User: This site on the DUF7344 domain-containing protein from Halopelagius poses a mixed problem. A greasy strip of leucines, an isoleucine and a tryptophan lies beside a cluster of arginines, and acidic residues sit at both ends. A binder has to bury oil without stranding charge. Here are the two sequences.
Target: MTTCGGDSPESEGPPLALDTVLEILSHHHRRDLFRLFREESTKVVDFERCVSHLVERERERTGQIPGPDHLRITLHHVHLPKLSHAGLVTYDESAETLRYHRDEGIEEWLGLIESEGDGE
Starting minibinder: GRFEKLKELFNELIEAFKERFSDKNDEYYEYFEYKLRRYERKFEENPDDTEGIKEIVLQLIAFFFKFMDGFEDFDEFAEEFLEIFKKMLRIVE

A model of the two together, with the target as the first chain:
Amino acid sequence: MTTCGGDSPESEGPPLALDTVLEILSHHHRRDLFRLFREESTKVVDFERCVSHLVERERERTGQIPGPDHLRITLHHVHLPKLSHAGLVTYDESAETLRYHRDEGIEEWLGLIESEGDGE
Amino acid sequence: GRFEKLKELFNELIEAFKERFSDKNDEYYEYFEYKLRRYERKFEENPDDTEGIKEIVLQLIAFFFKFMDGFEDFDEFAEEFLEIFKKMLRIVE
Repeated sequence: MTTCGGDSPESEGPPLALDTVLEILSHHHRRDLFRLFREESTKVVDFERCVSHLVERERERTGQIPGPDHLRITLHHVHLPKLSHAGLVTYDESAETLRYHRDEGIEEWLGLIESEGDGE
Repeated sequence: GRFEKLKELFNELIEAFKERFSDKNDEYYEYFEYKLRRYERKFEENPDDTEGIKEIVLQLIAFFFKFMDGFEDFDEFAEEFLEIFKKMLRIVE
């Protein structure tokens, strides 16, 4: 299963600037994607698995099932470009998969947001 | 100075929230404003503690994202709030 010889060291790129980390995490769909990547045992996730995850998270948040075509459009045209430009995701068009490139700043801030005490 | 700029940004954050969400629930807005004012008071008490003020700003940002995480409409306006947060971070950096 592991790809031999070709993998770049994950920790060798420069860390993302704080401004970039906060911009990436400012949309709840992007936060949901990082939660999915954290749950998966591999760094590669099918695009449709991402869509299904977002649908389920929206159902949990709002009680309504969003139209998955809208989520496909925004994932393709809004979120993937932002994540790819930041070097956090590589999209393989032929396989229709996303590869997540872990960033310590993203993981630390997502953890901080999730661990913030009850605001009540 | 730095204190006055941060105070101005806290007010800007409150006004942005009020403009976008004030018709949702007065109690909800009041709680949010109370928390922002509480963070503001914390740095007023220790204005020379540069690292303490930075930590308060980071905690405010994390609270804001957590507080708004289940709030669907927030993402439509997130860029505005993010811009205010970036300004705060520049002041404390």
What does the parent sequence do at this site?

Model: In the model, binder helices 3 and 4 cover the target. On helix 3, Ile61, Ala62 and Phe65 meet the greasy strip, which includes Leu22, Leu25, Trp109, Leu112 and Ile113, while Asp69 forms salt bridges with Arg31 and Arg35. On helix 4, Asp75 hydrogen-bonds to His28, and Leu82, Lys86 and Leu89 run along Leu22, Glu23, Asp19 and Leu18. Everything here, structures and binding outcomes alike, is a computed estimate drawn from predicted interfaces; none of it has been measured.

User: Start at the end of helix 3, near the target's Arg61. What does Gly70 to Lys do?

Model: Gly70 to Lys leaves predicted binding about level, so the parent sequence stays. Glycine only grazes Arg61, and so does the lysine. With so little contact either way, the swap probably has little to act on.

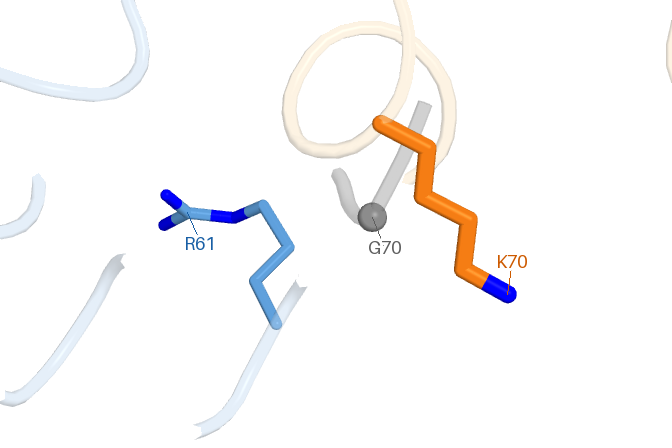
Gly70 to Lys beside target Arg61, with the old side chain gray, the new one orange and the target blue. These views use one predicted model apiece and draw its polar contacts as dashes; the text goes by what most predictions agree on, which may be fewer bonds.

User: One turn back, Asp69 faces the target's arginines. What about Asp69 to Glu, the same charge on a longer arm?

Model: Asp69 to Glu is also predicted to be roughly neutral, and the parent is kept. Aspartate bridges Arg31 and Arg35; glutamate bridges Arg35 and Arg61 instead, but comes close to Asp32, a like charge. Keeping the negative charge among arginines likely matters more than the exact pairing.

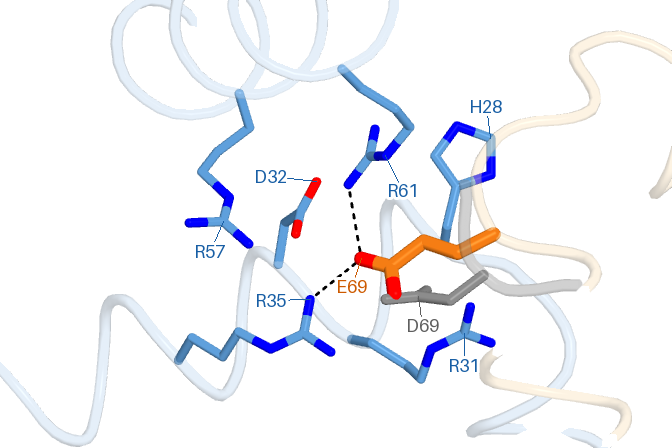
Asp69 to Glu, with target residues His28, Arg31, Asp32, Arg35, Arg57 and Arg61.

User: Ile61 sits mid-helix 3 against Leu22 and Trp109. Does Ile61 to Val change things?

Model: Ile61 to Val makes no real difference to the modelled interface, and the parent sequence carries on. The smaller valine still packs against Trp109 but gives up Leu22. It remains greasy, which may be why the loss costs so little.

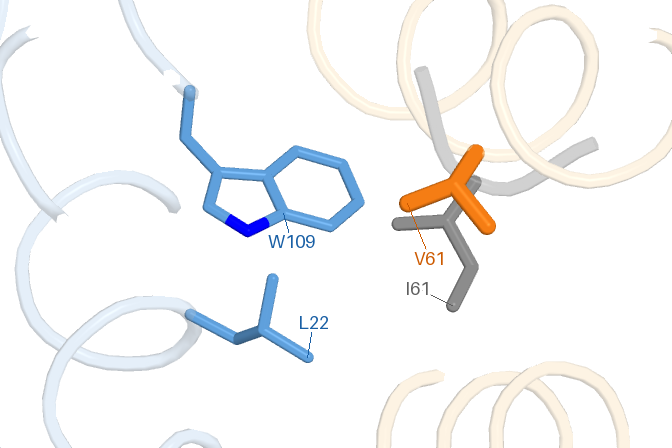
Ile61 to Val, with target residues Leu22 and Trp109.

User: Now three substitutions at once: Ala62 to Leu and Lys66 to Leu on helix 3, with Leu82 to Ile on helix 4. How does that round go?

Model: Together, Ala62 to Leu, Lys66 to Leu and Leu82 to Ile make the modelled interface deteriorate badly, and none is kept. Before, Ala62 touches Trp109 and Leu112, Lys66 lies on Ile113, and Leu82 covers Leu22 and Glu23. Afterward the model finds no dependable bound arrangement, so no contacts can be compared, and the round cannot say which change is responsible.

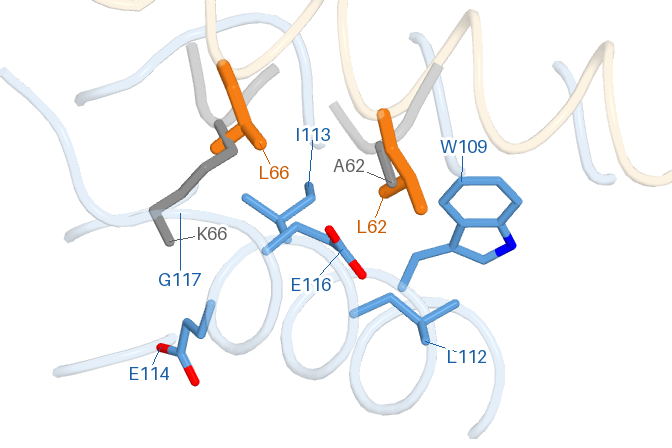
Ala62 to Leu and Lys66 to Leu, with target residues Trp109, Leu112, Ile113, Glu114, Glu116 and Gly117.

User: Another trio: Gln59 to Lys and Phe65 to Tyr on helix 3, and Leu82 to Val on helix 4. What is the outcome?

Model: With Gln59 to Lys, Phe65 to Tyr and Leu82 to Val, the binder is predicted to bind more tightly, a plain gain, and all three enter the new parent sequence. Lys59 now packs against Glu116, which Gln59 only brushed. Tyr65 keeps Leu25, Ser26 and Ile113, and its side chain hydrogen-bonds to the backbone of Leu22. Val82 touches Leu22 and Glu23 more lightly than leucine did. A polar group at the edge of the greasy strip may help, but the round does not divide the credit.

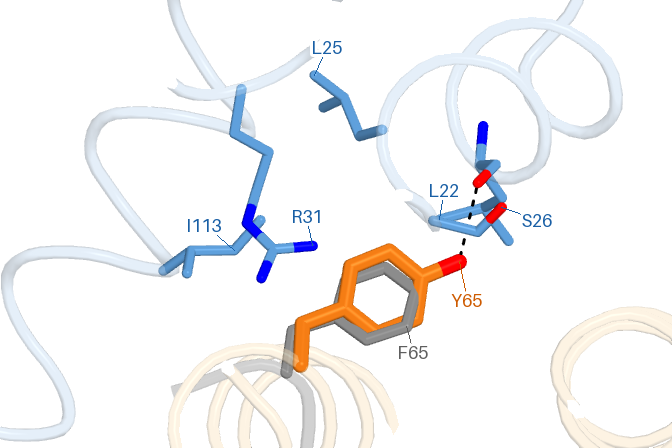
Phe65 to Tyr, with target residues Leu22, Leu25, Ser26, Arg31 and Ile113.

User: Further along helix 4, Lys86 lies between Asp19 and Glu23. What happens with Lys86 to Glu?

Model: Lys86 to Glu gives weaker predicted binding, and the parent stays. Lysine packs on both acidic residues and forms a salt bridge with Glu23. The glutamate version yields no trustworthy pose. Placing a negative charge beside two others is the likely problem.

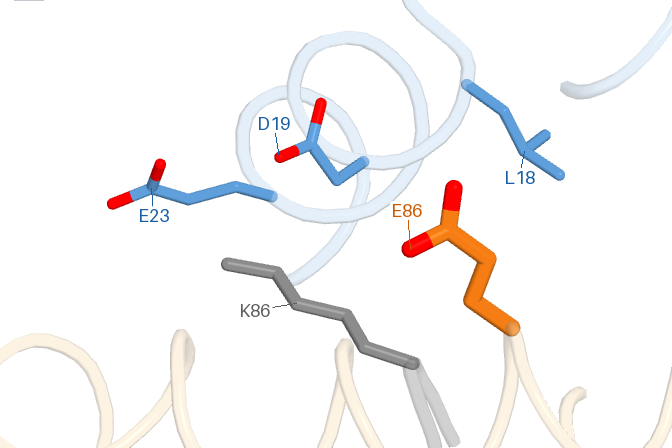
Lys86 to Glu, with target residues Leu18, Asp19 and Glu23.

User: Over on helix 2, Tyr39 hydrogen-bonds to Glu116. Does Tyr39 to Phe, which removes only the hydroxyl, matter?

Model: Tyr39 to Phe is a near tie in predicted binding, so tyrosine remains in the parent. Phenylalanine has no hydroxyl to offer Glu116 and keeps no lasting target contact. Elsewhere, Lys66 picks up packing on Glu116 and Asp69 a salt bridge with Arg35, shifts that perhaps offset the loss.

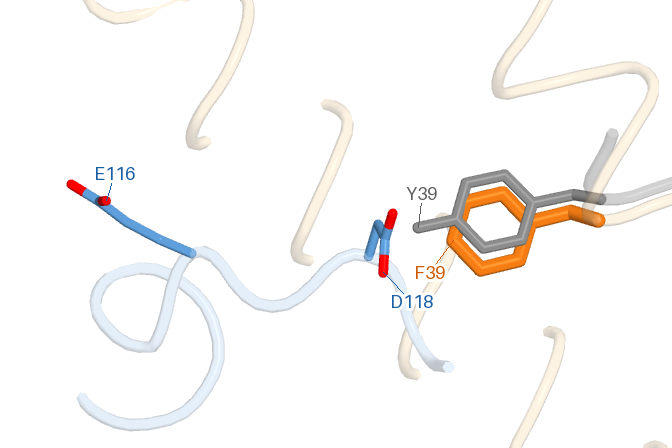
Tyr39 to Phe, with target residues Glu116 and Asp118.

User: Back to position 70, this time with a small side chain: Gly70 to Ala?

Model: Gly70 to Ala again leaves the prediction essentially where it was, and glycine is retained. The slight touch on Arg61 disappears, while Lys66 gains packing on Glu116 and a hydrogen bond to its backbone. Like lysine before it, alanine suggests that this position has little direct influence.

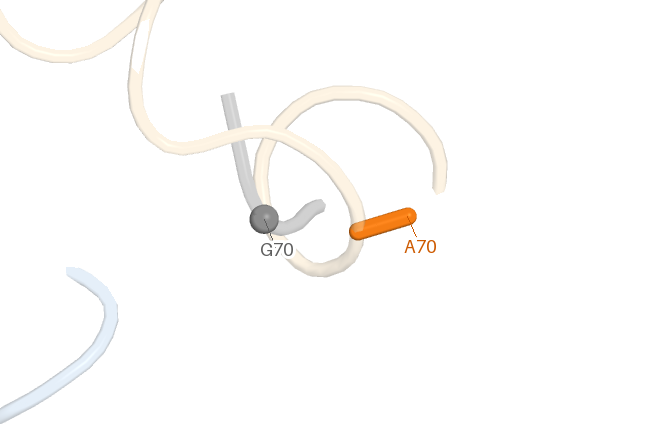
Gly70 to Ala, with the old binder laid onto the new pose and no target residue close enough to be drawn.

User: Tyr65 is in the middle of the greasy strip. What if it becomes charged, Tyr65 to Lys?

Model: Tyr65 to Lys is predicted to bind far more weakly, and the parent is unchanged. Tyrosine packs on Leu25, Ser26 and Ile113 and hydrogen-bonds to the backbone of Leu22. No reliable pose survives with lysine, probably because a flexible charged chain is a poor substitute for an aromatic ring against greasy neighbors.

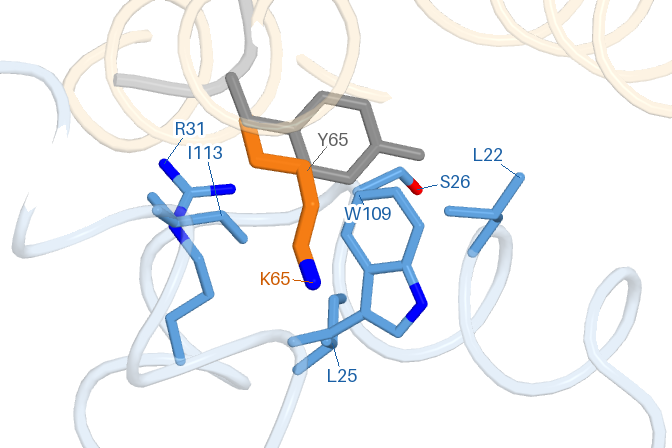
Tyr65 to Lys, with the variant laid onto the earlier pose and target residues Leu22, Leu25, Ser26, Arg31, Trp109 and Ile113.

User: Next, Ile61 to Ser on helix 3 together with Val82 to Ala and Lys86 to Arg on helix 4?

Model: Combining Ile61 to Ser, Val82 to Ala and Lys86 to Arg causes a large predicted loss, and the round is dropped. The parent has Ile61 on Trp109, Val82 lightly against Leu22, Glu23 and Ser26, and Lys86 bridging Glu23. The variant has no credible pose to compare. Two of the changes shrink greasy side chains and the third keeps its positive charge, so lost greasy cover is a reasonable suspicion, though not an isolated cause.

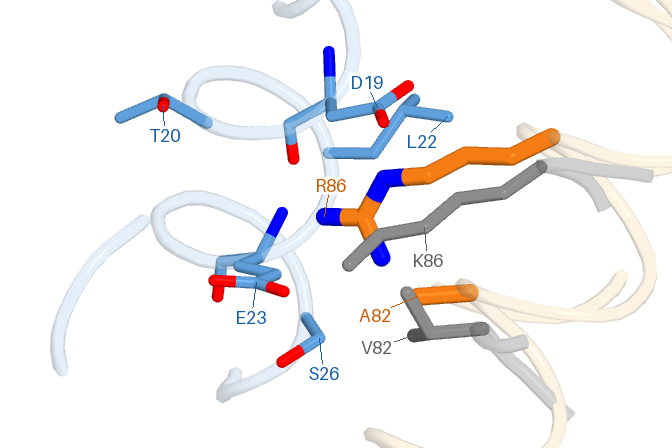
Val82 to Ala and Lys86 to Arg, with the variant laid onto the earlier pose and target residues Asp19, Thr20, Leu22, Glu23 and Ser26.

User: Tyr31, on helix 2, has no lasting contact with the target. What does Tyr31 to Ala do?

Model: Tyr31 to Ala barely moves the prediction, and the parent sequence stands. Neither side chain holds a target contact. Lys35 gains a salt bridge with Glu116, while the backbone of Tyr65 loses its hydrogen bond to Arg31. A residue away from the interface would be expected to have little direct effect.

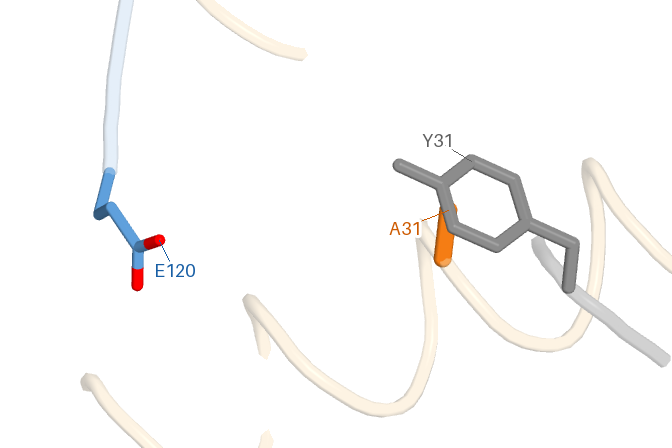
Tyr31 to Ala, with target residue Glu120.

User: Return to position 65 with a larger aromatic: Tyr65 to Trp?

Model: Tyr65 to Trp makes the modelled interface much worse, and tyrosine stays. Tyrosine's packing on Leu25, Ser26 and Ile113, and its bond to the Leu22 backbone, have no trustworthy counterpart in the variant. Tryptophan is aromatic too, so its extra bulk is the likelier difficulty.

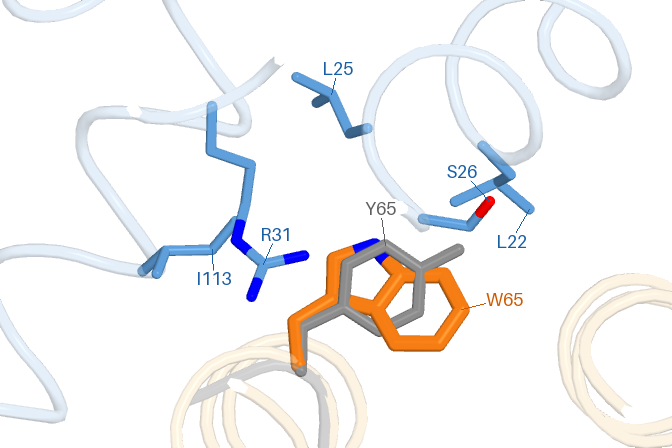
Tyr65 to Trp, with target residues Leu22, Leu25, Ser26, Arg31 and Ile113.

User: And three along helix 3: Lys59 to Tyr, Tyr65 to Val and Asp69 to Trp?

Model: Lys59 to Tyr, Tyr65 to Val and Asp69 to Trp together bring a steep drop in predicted binding, and the parent is kept. At stake are Lys59 against Glu116, Tyr65 on the greasy strip, and Asp69 in salt bridges with Arg31 and Arg61. The model offers no dependable pose in return. Losing the negative charge among the arginines is one plausible contributor, but the three effects cannot be separated.

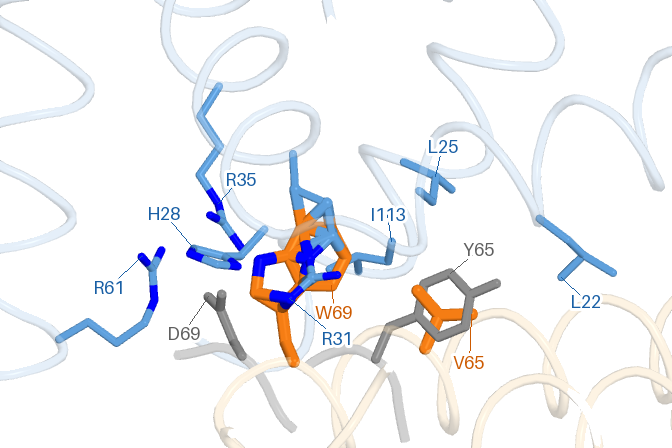
Tyr65 to Val and Asp69 to Trp, with target residues Leu22, Leu25, His28, Arg31, Arg35, Arg61 and Ile113.

User: Ile61 packs on Trp109. Would a ring there, Ile61 to Phe, fit?

Model: Ile61 to Phe is predicted to bind far more weakly, and isoleucine remains. The variant has no confident arrangement against Trp109. Since the smaller valine was tolerated here, phenylalanine's size is the probable obstacle.

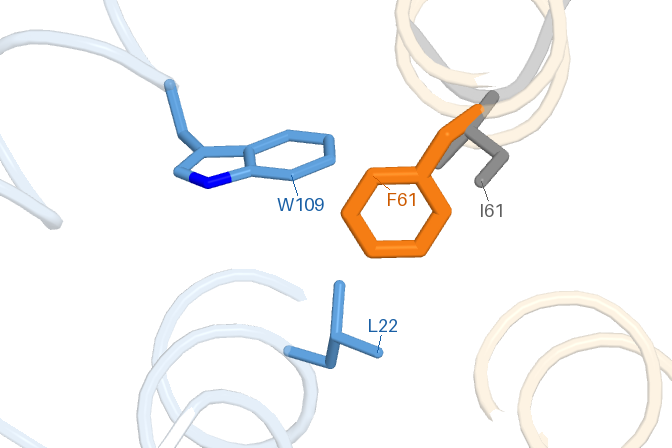
Ile61 to Phe, with target residues Leu22 and Trp109.

User: Ala62, next door, touches Leu112 and Ile113. What does Ala62 to Leu do by itself?

Model: Ala62 to Leu alone improves the modelled interface, a plain gain, and becomes part of the parent sequence. Leucine holds Leu112 and Ile113 and adds Trp109; nearby, Ile61 regains Leu22. More greasy surface against greasy neighbors is the likely reason. Leu62 is therefore not harmful in this background, whatever went wrong in the earlier trio.

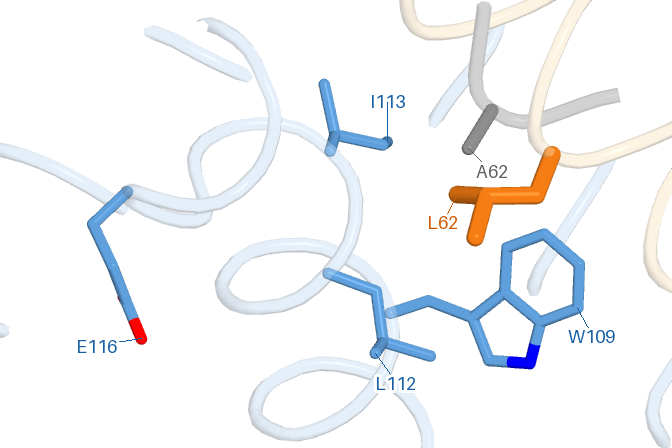
Ala62 to Leu, with target residues Trp109, Leu112, Ile113 and Glu116.

User: Does going further, Leu62 to Tyr, alter the picture?

Model: Leu62 to Tyr is much weaker in the prediction, so leucine stays. The contacts do not explain so large a fall: tyrosine still packs on Trp109, Leu112 and Ile113, and even adds Glu116. Some neighboring contacts go, including Ile61 on Leu22 and Asp69 on Ile113, but they are a modest clue at best.

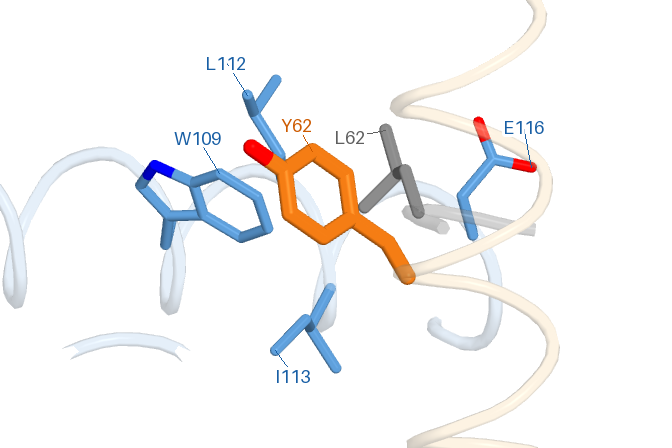
Leu62 to Tyr, with target residues Trp109, Leu112, Ile113 and Glu116.

User: Glu72 lies at the beginning of helix 4 and packs on Thr62. What about Glu72 to Pro?

Model: Glu72 to Pro gives plainly stronger predicted binding and is carried into the parent sequence. Proline leaves Thr62 and packs on His28 and Arg61 instead. That added nonpolar contact may help, and proline is often accepted at the start of a helix. One blemish is that Glu83 now sits near Glu23, a like charge.

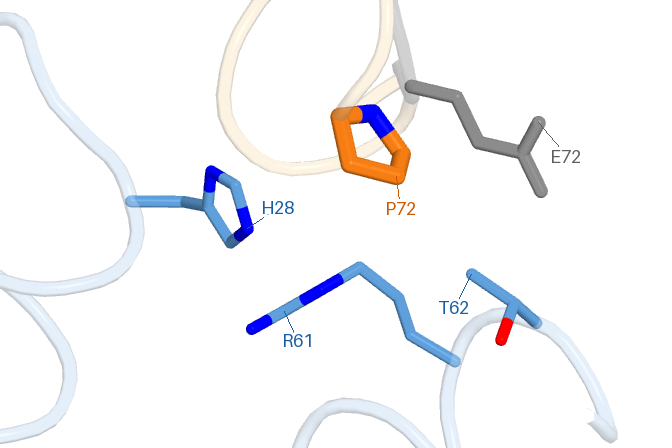
Glu72 to Pro, with target residues His28, Arg61 and Thr62.

User: Now Lys35 to Arg on helix 2, Val57 to Ala on helix 3 and Asp75 to Pro on helix 4, all together?

Model: Lys35 to Arg, Val57 to Ala and Asp75 to Pro together produce a severe predicted loss, and the parent is retained. Lys35 bridges Asp118, Val57 has no lasting target contact, and Asp75 hydrogen-bonds to His28 and bridges Arg31. No reliable pose remains. Proline cannot replace aspartate's charge or hydrogen bonds, which makes Asp75 a leading suspect, but the round does not prove it.

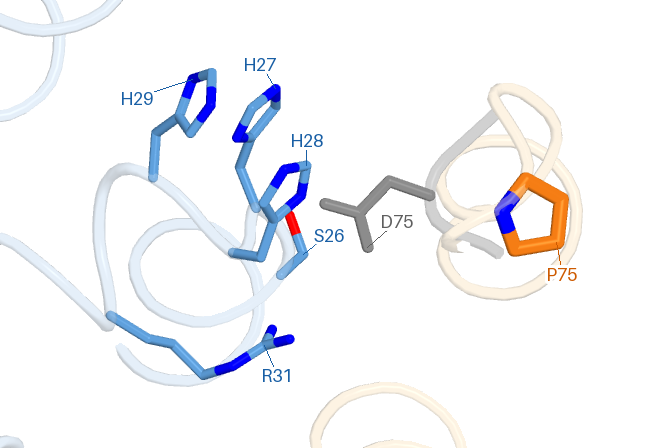
Asp75 to Pro, with target residues Ser26, His27, His28, His29 and Arg31.

User: Which sequence stands as the overall best?

Model: The parent carrying Lys59, Leu62, Tyr65, Pro72 and Val82 does, and its predicted binding is far stronger than the starting design's.
Best design: GRFEKLKELFNELIEAFKERFSDKNDEYYEYFEYKLRRYERKFEENPDDTEGIKEIVLKLILFFYKFMDGFPDFDEFAEEFVEIFKKMLRIVE

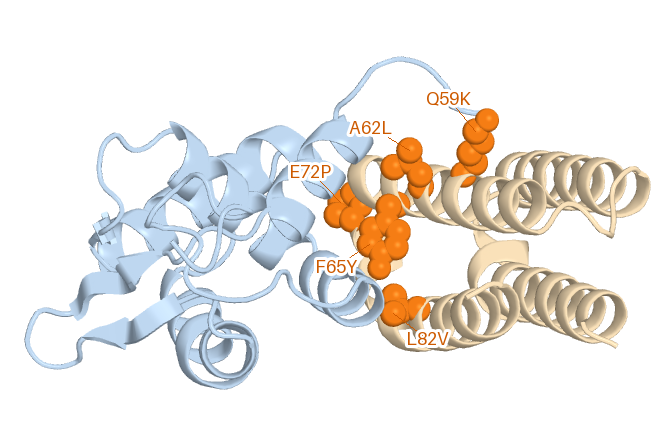
The whole final complex, with the target pale blue, the binder pale orange and side chains that differ from the start as orange spheres.

User: So what does this target want from a binder?

Model: The predictions favor a greasy core of measured size on helix 3. Position 61 suits isoleucine, with valine about as good and phenylalanine far worse. Position 62 favors leucine over alanine or tyrosine. Position 65 favors tyrosine; lysine and tryptophan both fail there alone, while the gain over phenylalanine came in company.

Around that core, charge should oppose charge. Position 69 wants an acid facing Arg31, Arg35 and Arg61, and aspartate and glutamate serve about equally. Asp75 appears valuable for His28 and Arg31, though its replacement was tested only in a group. Position 86 favors lysine over glutamate beside Asp19 and Glu23; arginine remains unresolved. In the final model, Lys35, Arg38 and Lys42 reach the acidic tail at Asp118 and Glu120, a sensible pattern that no substitution tests on its own.

Proline is favored at position 72, at the start of helix 4, which is no license to place it deeper in the helix. Positions 31, 39 and 70 tolerate the changes tried. The evidence for Lys59, Lys66 and Val82 comes only from grouped substitutions, so their separate worth stays open. Above all, the predictions advise against oversized rings at 61 and 62, a charge in the greasy strip at 65, and an acid beside Asp19 and Glu23.